The binder lay across a surface of strands and loops, where exposed aromatic rings sat among charged side chains and open stretches of backbone. That surface belonged to a peptidoglycan binding domain-containing protein from the Microgenomates group, and the binder was a helical miniprotein of 70 residues. Nothing was measured: all structures and effects on binding were computed.

Target: MGIRELIGVGRSKFAHSIPGRIHNVALAASRINGRLIPPGATFSFNEALGDVSASTGFQPAYIIKDGKTVLGDGGGVCQVSTTLFRAALNAGLPIVERWAHAYRVGYYEQDSKPGFDATVYAPGVDLKIKNDTGNNILIQAITDKVNASLTFEFYGTSDGRTVDISAPKIYSESPPPPDLYQDDPTLSNGEVKQTDFAAWGAKAEFNYKVIKNDETVFEKRFFSNYRPWQAVFLRGTKT

Starting binder: ESEVIEFLDRLIKLIKELIKKNPDNTRALRRLLRKVKAMRREVAASGNDDEWDEEALQAIVNDVEDYVDH

In silico complex, binder last:
Amino acid sequence: MGIRELIGVGRSKFAHSIPGRIHNVALAASRINGRLIPPGATFSFNEALGDVSASTGFQPAYIIKDGKTVLGDGGGVCQVSTTLFRAALNAGLPIVERWAHAYRVGYYEQDSKPGFDATVYAPGVDLKIKNDTGNNILIQAITDKVNASLTFEFYGTSDGRTVDISAPKIYSESPPPPDLYQDDPTLSNGEVKQTDFAAWGAKAEFNYKVIKNDETVFEKRFFSNYRPWQAVFLRGTKT
Amino acid sequence: ESEVIEFLDRLIKLIKELIKKNPDNTRALRRLLRKVKAMRREVAASGNDDEWDEEALQAIVNDVEDYVDH
């Protein structure tokens, strides 16, 4: 068996999410919960997650598309991949594939600095984690819908490895583009509705080192390049 | 083959699917497809993942993100 010890924990918060996003986070996390990673295997987030659509129970929630917040099926899935990524780092597992989001997302910075996110979209962009510990690893998910928090726990057998995760370096910050105002004939004259919130662009990087018997057995620099995000306001013109 | 080539092949497949789904963005997506194919040729010609530019790859992933629902 070899699944007796907590070897890594990852957490994230998603306070102020709409109900559809909370639903999607819980559903996606449930797809990962209870999975085993056999010794030597590489875990694929996309493979474990499966199809993300209304027909499989996902609801519309806010997503980022072309620098704008829109509704789309499966919004919130990357909350789950981000949290699993953090758990894998803390467990000292090799990260075979990880990609940062194109934009900073406030949810991922509620309890962390920028740079510790992981975007996924099937089939091309994935989070892949290797089990090189020699024993099975069990993934457990704890979704707290009331407090809007997600925790992943990795259970396995410790092999004496330690992890060095550097503080993220944040640099090359860039301001949001000027605010954009657009007329909206569905809103009452004089009404202003904000649909997107400004965010600064930045680059972020950190180093990840796994040490076993005083030797580095895995090492990777994680790089993120976040674009600035424009605030967008709709001005009502309905008479 | 490398894992880099395998990843680039997955991106090419994804972008081709996005072109089918996004008729209003065909020109931009075809430009992105050419960029990824060119990078794949460079990596294949080198025969070595060490010529791999991780920052350039992240930029391509960022560009693709604009056209996907996630």

## Candidate 1: R10D, E54L, Q58N

In the binder's first helix, Arg10 formed a salt bridge with target Glu97 and a hydrogen bond to the Gly124 backbone. In its third helix, Glu54 grazed the target, while Gln58 hydrogen-bonded to the backbone of target Ala100 and rested against Phe223.

The predicted advantage went to the starting design, by a wide margin. The variant could not be placed reliably. Reversing a charge and shortening a hydrogen-bonding side chain were both plausible causes.

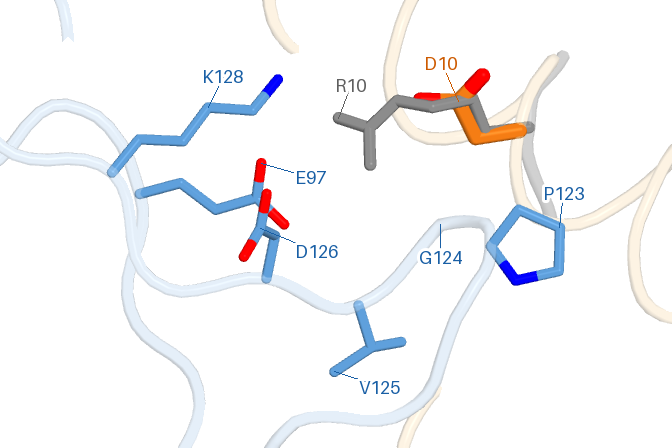
R10D near target Glu97, Gly124 and Lys128, with the old side chain gray, the new one orange and target residues blue. Each close-up shows one of several predicted models, with close polar atoms joined by dashes; the text counts only contacts that most of the models share.

## Candidate 2: E3Q, R10E, D63L

Binder Glu3 only brushed target Val96, while Arg10 and Asp63 paired with target Glu97 and Arg227, respectively.

Judged against the starting design, the modelled hold was looser. Gln3 changed little, but both salt bridges vanished and Glu10 lost the backbone hydrogen bond. Those losses probably mattered, though their shares were unclear.

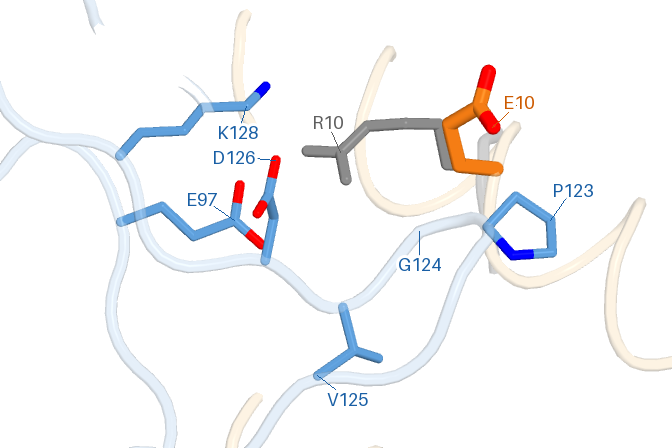
R10E near target Glu97, Gly124 and Lys128.

## Candidate 3: Q58M, D63Q

These edits replaced the binder's hydrogen-bond partner for target Ala100 and one of its acidic partners for Arg227.

The short version: likely much worse binding. No dependable pose emerged. Methionine cannot donate a side-chain hydrogen bond and glutamine lacks a charge, so either could have contributed.

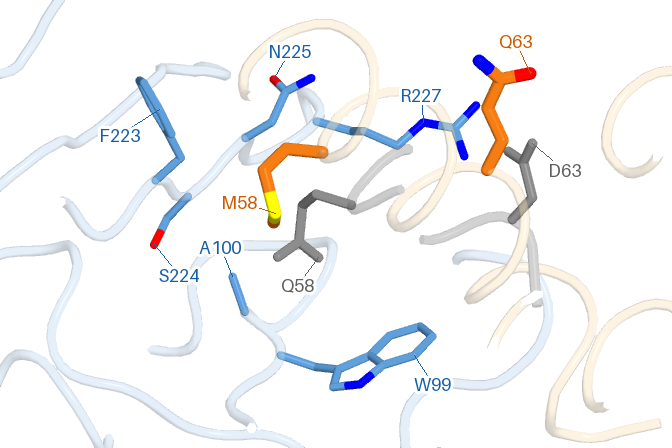
Q58M and D63Q near target Ala100, Phe223 and Arg227.

## Candidate 4: D69S, H70Y

In the binder's tail, Asp69 touched target Ile63 and paired with Lys65, while His70 met target Cys78 and Tyr121.

Predicted binding was stronger than that of the starting design, making this the best design so far. Ser69 gave up the salt bridge, but Tyr70 reached target Val52, Gly74, Val77, Val120 and Tyr121. The larger ring may have filled this mostly nonpolar patch better, although the edits were not separated.

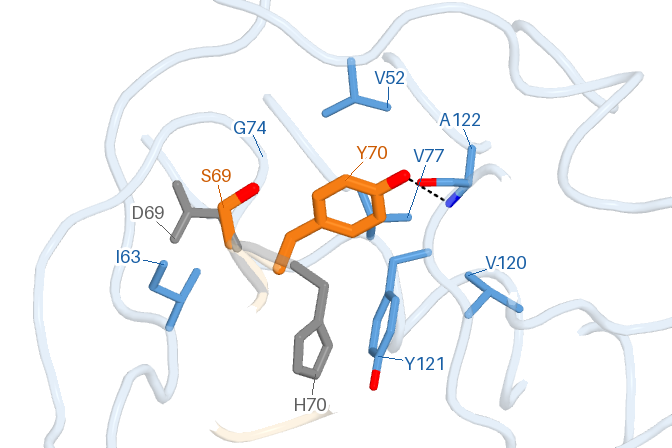
H70Y and D69S near target Val52, Ile63, Val77 and Tyr121.

## Candidate 5: Q58F

Binder Gln58, hydrogen-bonded to the backbone of target Ala100, was the only residue changed.

Following Q58F, the target was expected to be bound far worse than by the best design so far. Phe58 lay against target Trp99 and Phe223, but the hydrogen bond disappeared, as did binder Glu55's salt bridge to target Arg221. Aromatic contact apparently could not replace glutamine's precise polar fit.

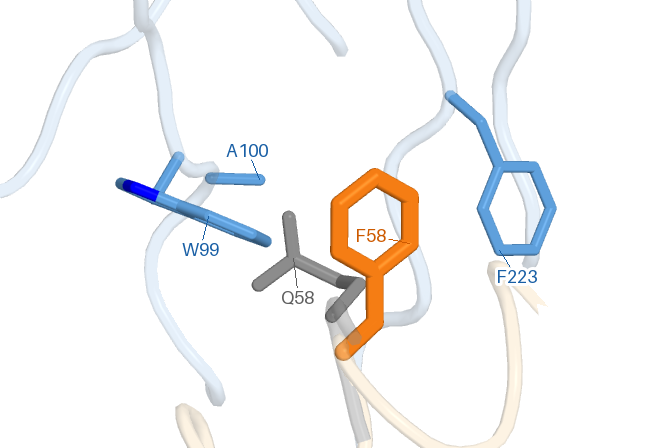
Q58F near target Trp99, Ala100 and Phe223.

## Candidate 6: F7R, V61T, N62D

Binder Phe7 and Val61 flanked target Trp99, while Asn62 hydrogen-bonded to the backbone of target Asn225.

The computed advantage lay heavily with the best design so far. Arg7 and Thr61 still touched Trp99, but Asp62 lost its hydrogen bonds. Aspartate lacks asparagine's donor group, and polar replacements may also have suited the tryptophan poorly.

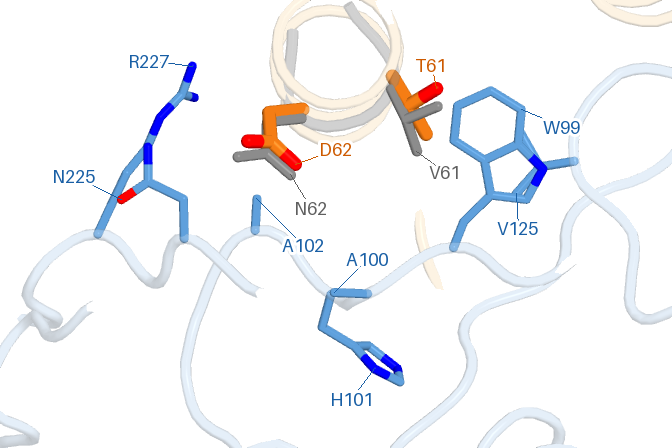
N62D and V61T near target Trp99, Val125 and Asn225.

## Candidate 7: L11I

Binder Leu11, in the first helix, rested against target Gly124.

The modelled hold was neither firmer nor looser than that of the best design so far. Ile11 kept the contact, suggesting that either branching pattern fitted. The edit was not kept.

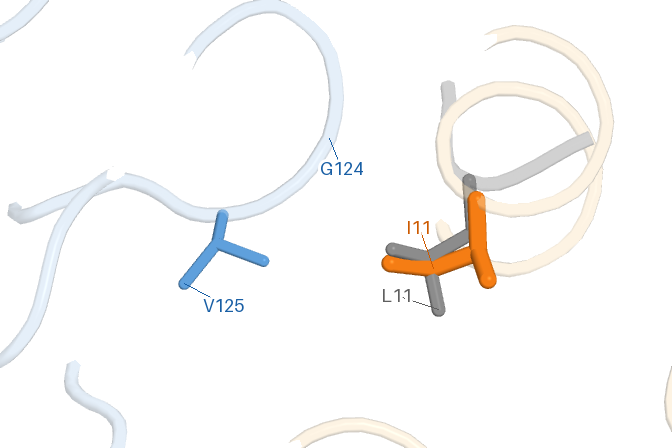
L11I near target Gly124 and Val125.

## Candidate 8: V68L

Binder Val68, in the tail, leaned on target Tyr121.

In short, binding was likely unchanged, and valine stayed. Leu68 also reached target Lys65, and binder Tyr67 gained a backbone hydrogen bond to target Asp66, but these extra contacts brought no evident benefit.

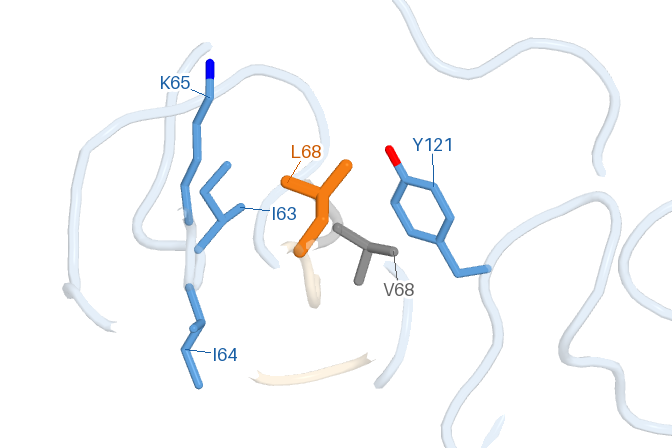
V68L near target Lys65 and Tyr121.

## Candidate 9: E55M, Y70A

Binder Glu55 paired with target Arg221 and touched Phe223, while Tyr70 covered the patch around target Val77.

Predicted binding was far weaker than that of the best design so far. Met55 kept the Phe223 contact without the salt bridge, and Ala70 scarcely reached the target. Losing either the charge pair or the ring could have been costly.

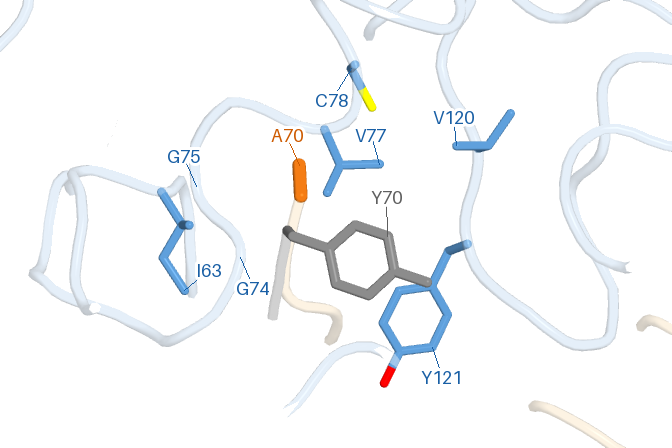
Y70A near target Val77, Cys78 and Tyr121.

## Candidate 10: V68E

Binder Val68 offered target Tyr121 only nonpolar contact.

With V68E, the target was expected to be bound better than by the best design so far, and the edit was carried forward. Glu68 stayed against Tyr121 and added a hydrogen bond to it. Since leucine had not helped, a polar partner for the tyrosine probably mattered more than size.

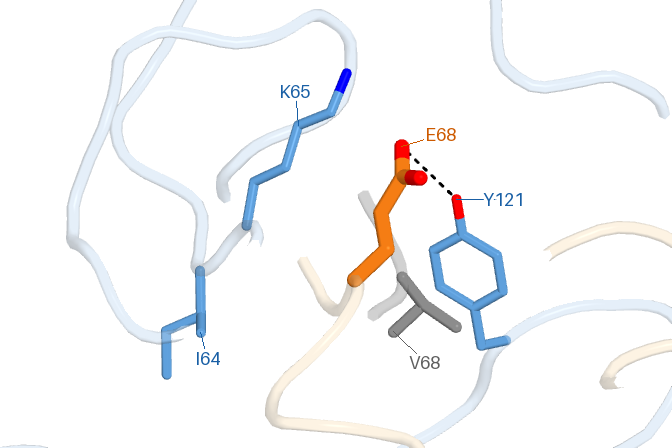
V68E near target Lys65 and Tyr121.

## Candidate 11: E3R, A59E, Y67F

Binder Glu3 and Ala59 lay just within reach of target Val96 and Arg227, respectively. Binder Tyr67 made a backbone-to-backbone hydrogen bond with target Asp66.

The predicted advantage went to the variant, which became the best design so far. Glu59 hydrogen-bonded to target Asn225 and formed a salt bridge with Arg227. Arg3 made no lasting contact and Phe67 kept the backbone bond, so A59E was the likeliest contributor, though it was never tried alone.

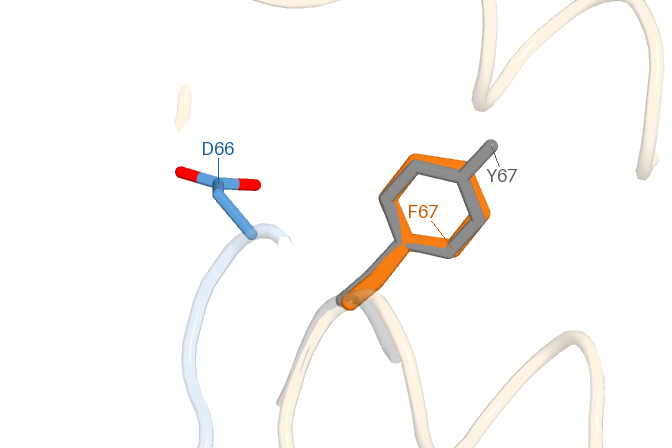
Y67F near target Asp66.

## Candidate 12: L57P, D66E, F67Y

Binder Leu57, within the third helix, touched target Trp99. Binder Asp66 bonded to target Tyr103 and Arg227 and, like Phe67, to the backbone of the target's Asp66 loop.

Against the best design so far, the modelled hold was looser. The new residues kept most of these contacts, which therefore explained little. Proline lacks a backbone amide hydrogen and may have strained the helix.

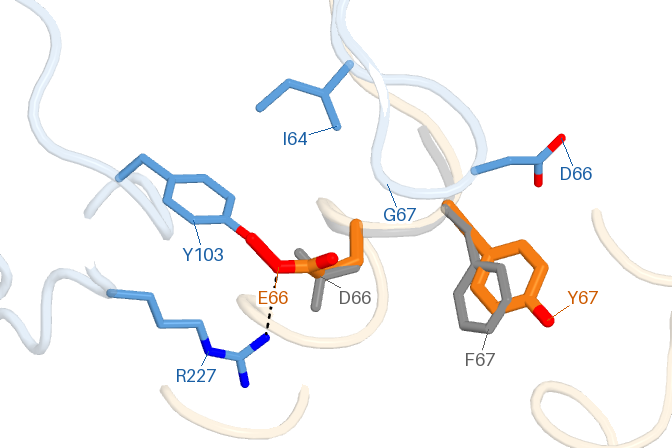
D66E and F67Y near target Asp66, Tyr103 and Arg227.

## Candidate 13: E65L

Binder Glu65, in the third helix, lay against target His101 and hydrogen-bonded to Thr119 and the Ala102 backbone.

The short version: likely no change, so glutamate stayed. Leu65 settled against target Thr119, Tyr121 and Val125, and this nonpolar contact may have offset the lost hydrogen bonds.

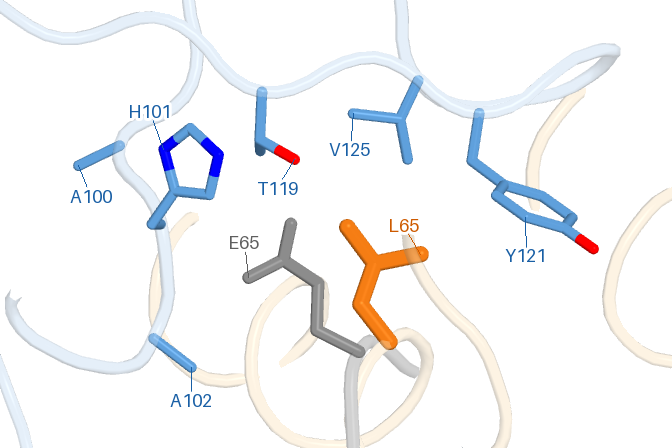
E65L near target Ala102, Thr119, Tyr121 and Val125.

## Candidate 14: K37E

Binder Lys37, in the second helix, had no persistent contact with the target.

Computed binding was on par with that of the best design so far. Glu37 made no contact either, which probably explained the tolerance for a reversed charge. The edit was dropped.

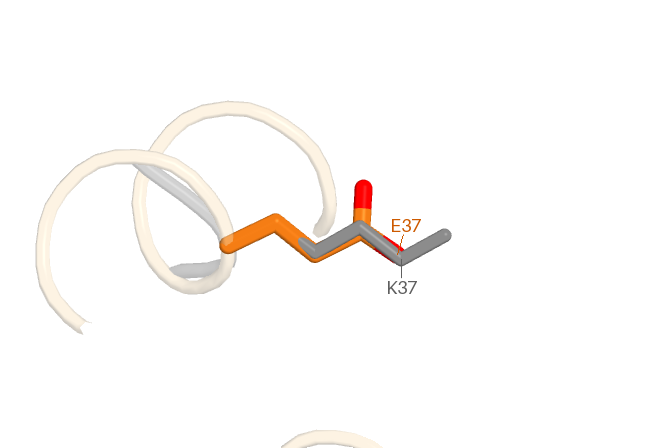
K37E, with no target residue close enough to be drawn.

## Candidate 15: V4I, D66E

Binder Val4 sat clear of the target, while binder Asp66 engaged target Tyr103, Arg227 and the nearby loop backbone.

The target was expected to be bound as well as by the best design so far, and neither edit was kept. Ile4 stayed clear and Glu66 retained the hydrogen bonds and salt bridge, so either acid seemed to fit.

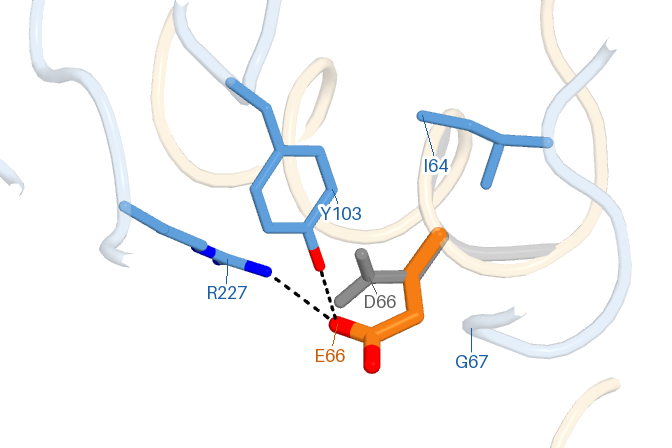
D66E near target Gly67, Tyr103 and Arg227.

## Candidate 16: F67Y, E68V, Y70H

These edits restored three starting residues. Binder Phe67 had bonded to the backbone of target Asp66, Glu68 to target Tyr121, and Tyr70 had covered the Val77 patch.

The predicted advantage stayed with the best design so far. Both hydrogen bonds disappeared, and His70 reached only target Cys78 and Tyr121. This agreed with the earlier signs that the tail mattered.

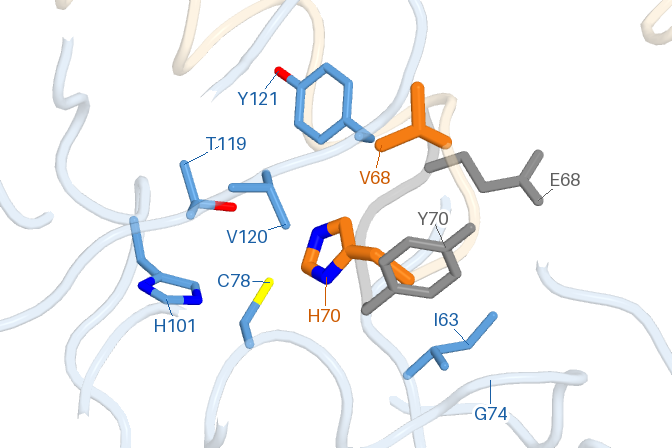
Y70H and E68V near target Gly74, Cys78 and Tyr121.

## Candidate 17: D66E, F67Y

Binder Asp66 and Phe67 both bonded to the target's loop backbone, with the acid also engaging target Tyr103 and Arg227.

The modelled hold matched that of the best design so far, which was retained. All those bonds survived. Candidate 12 differed only by L57P, implicating the proline in its decline.

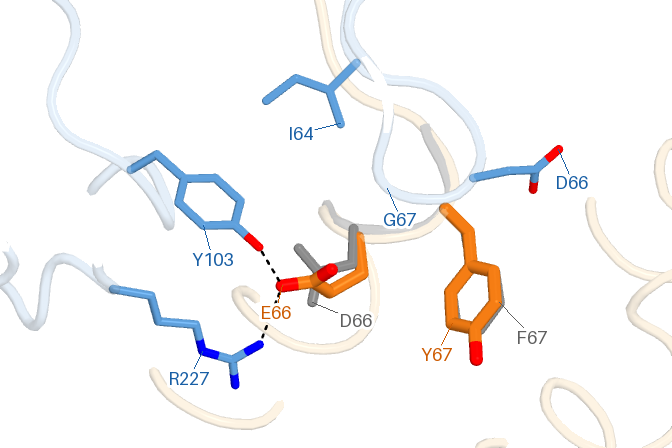
D66E and F67Y near target Asp66, Tyr103 and Arg227.

## Candidate 18: L57P, F67Y

Binder Leu57 touched target Trp99, and Phe67 bonded to the backbone of target Asp66.

In brief, binding was likely worse than for the best design so far. Pro57 and Tyr67 kept those contacts, but binder Lys21 lost its hydrogen bond to target Tyr121. With F67Y tolerated in candidate 17, helix distortion by proline was again the likely reason.

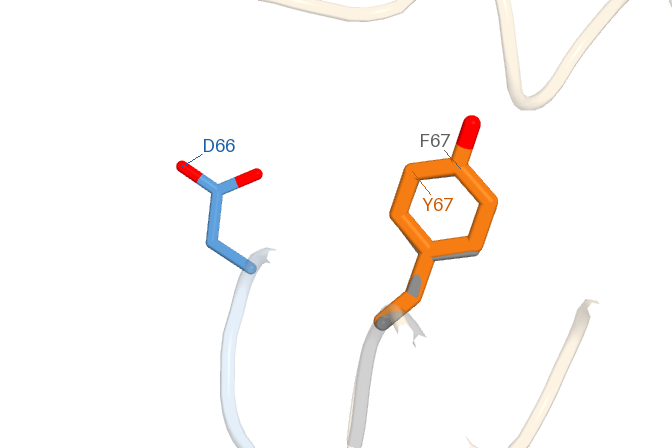
F67Y near target Asp66.

## What the predictions favored

Candidate 11 was the best overall, carrying E3R, A59E, Y67F, V68E, D69S and H70Y. Its modelled interface was confident, and its predicted binding was far better than the starting design's.

Final binder: ESRVIEFLDRLIKLIKELIKKNPDNTRALRRLLRKVKAMRREVAASGNDDEWDEEALQEIVNDVEDFESY

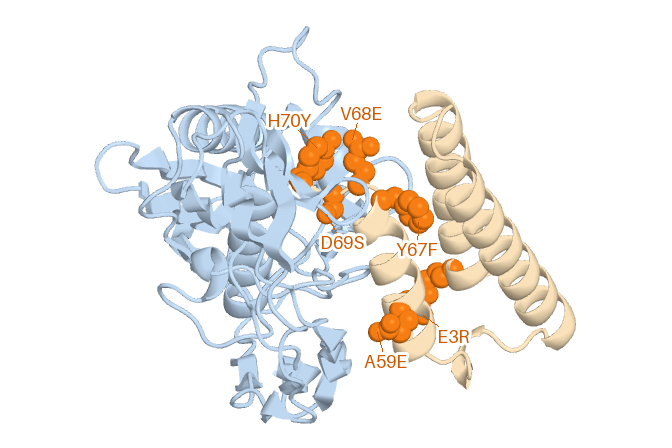
The whole final complex, with the target pale blue, the binder pale orange and side chains that differ from the start as orange spheres.

The predictions favored a third helix with Gln58 bonded to the target backbone, and a tail with Glu68 bonded to target Tyr121. Evidence from combined edits also supported an aromatic ring at binder position 70, Asn62 for the backbone of target Asn225, and nonpolar residues at 7, 57 and 61 around target Trp99. It likewise pointed to complementary charges: binder Arg10 facing target Glu97, Glu55 facing Arg221, and acids at 59, 63 and 66 around Arg227.

Binder positions 11, 37 and 65 tolerated the replacements tried. The changes to avoid, as far as the predictions could separate them, were replacing Gln58, putting an acid at 10, shrinking Tyr70 and placing proline within the third helix.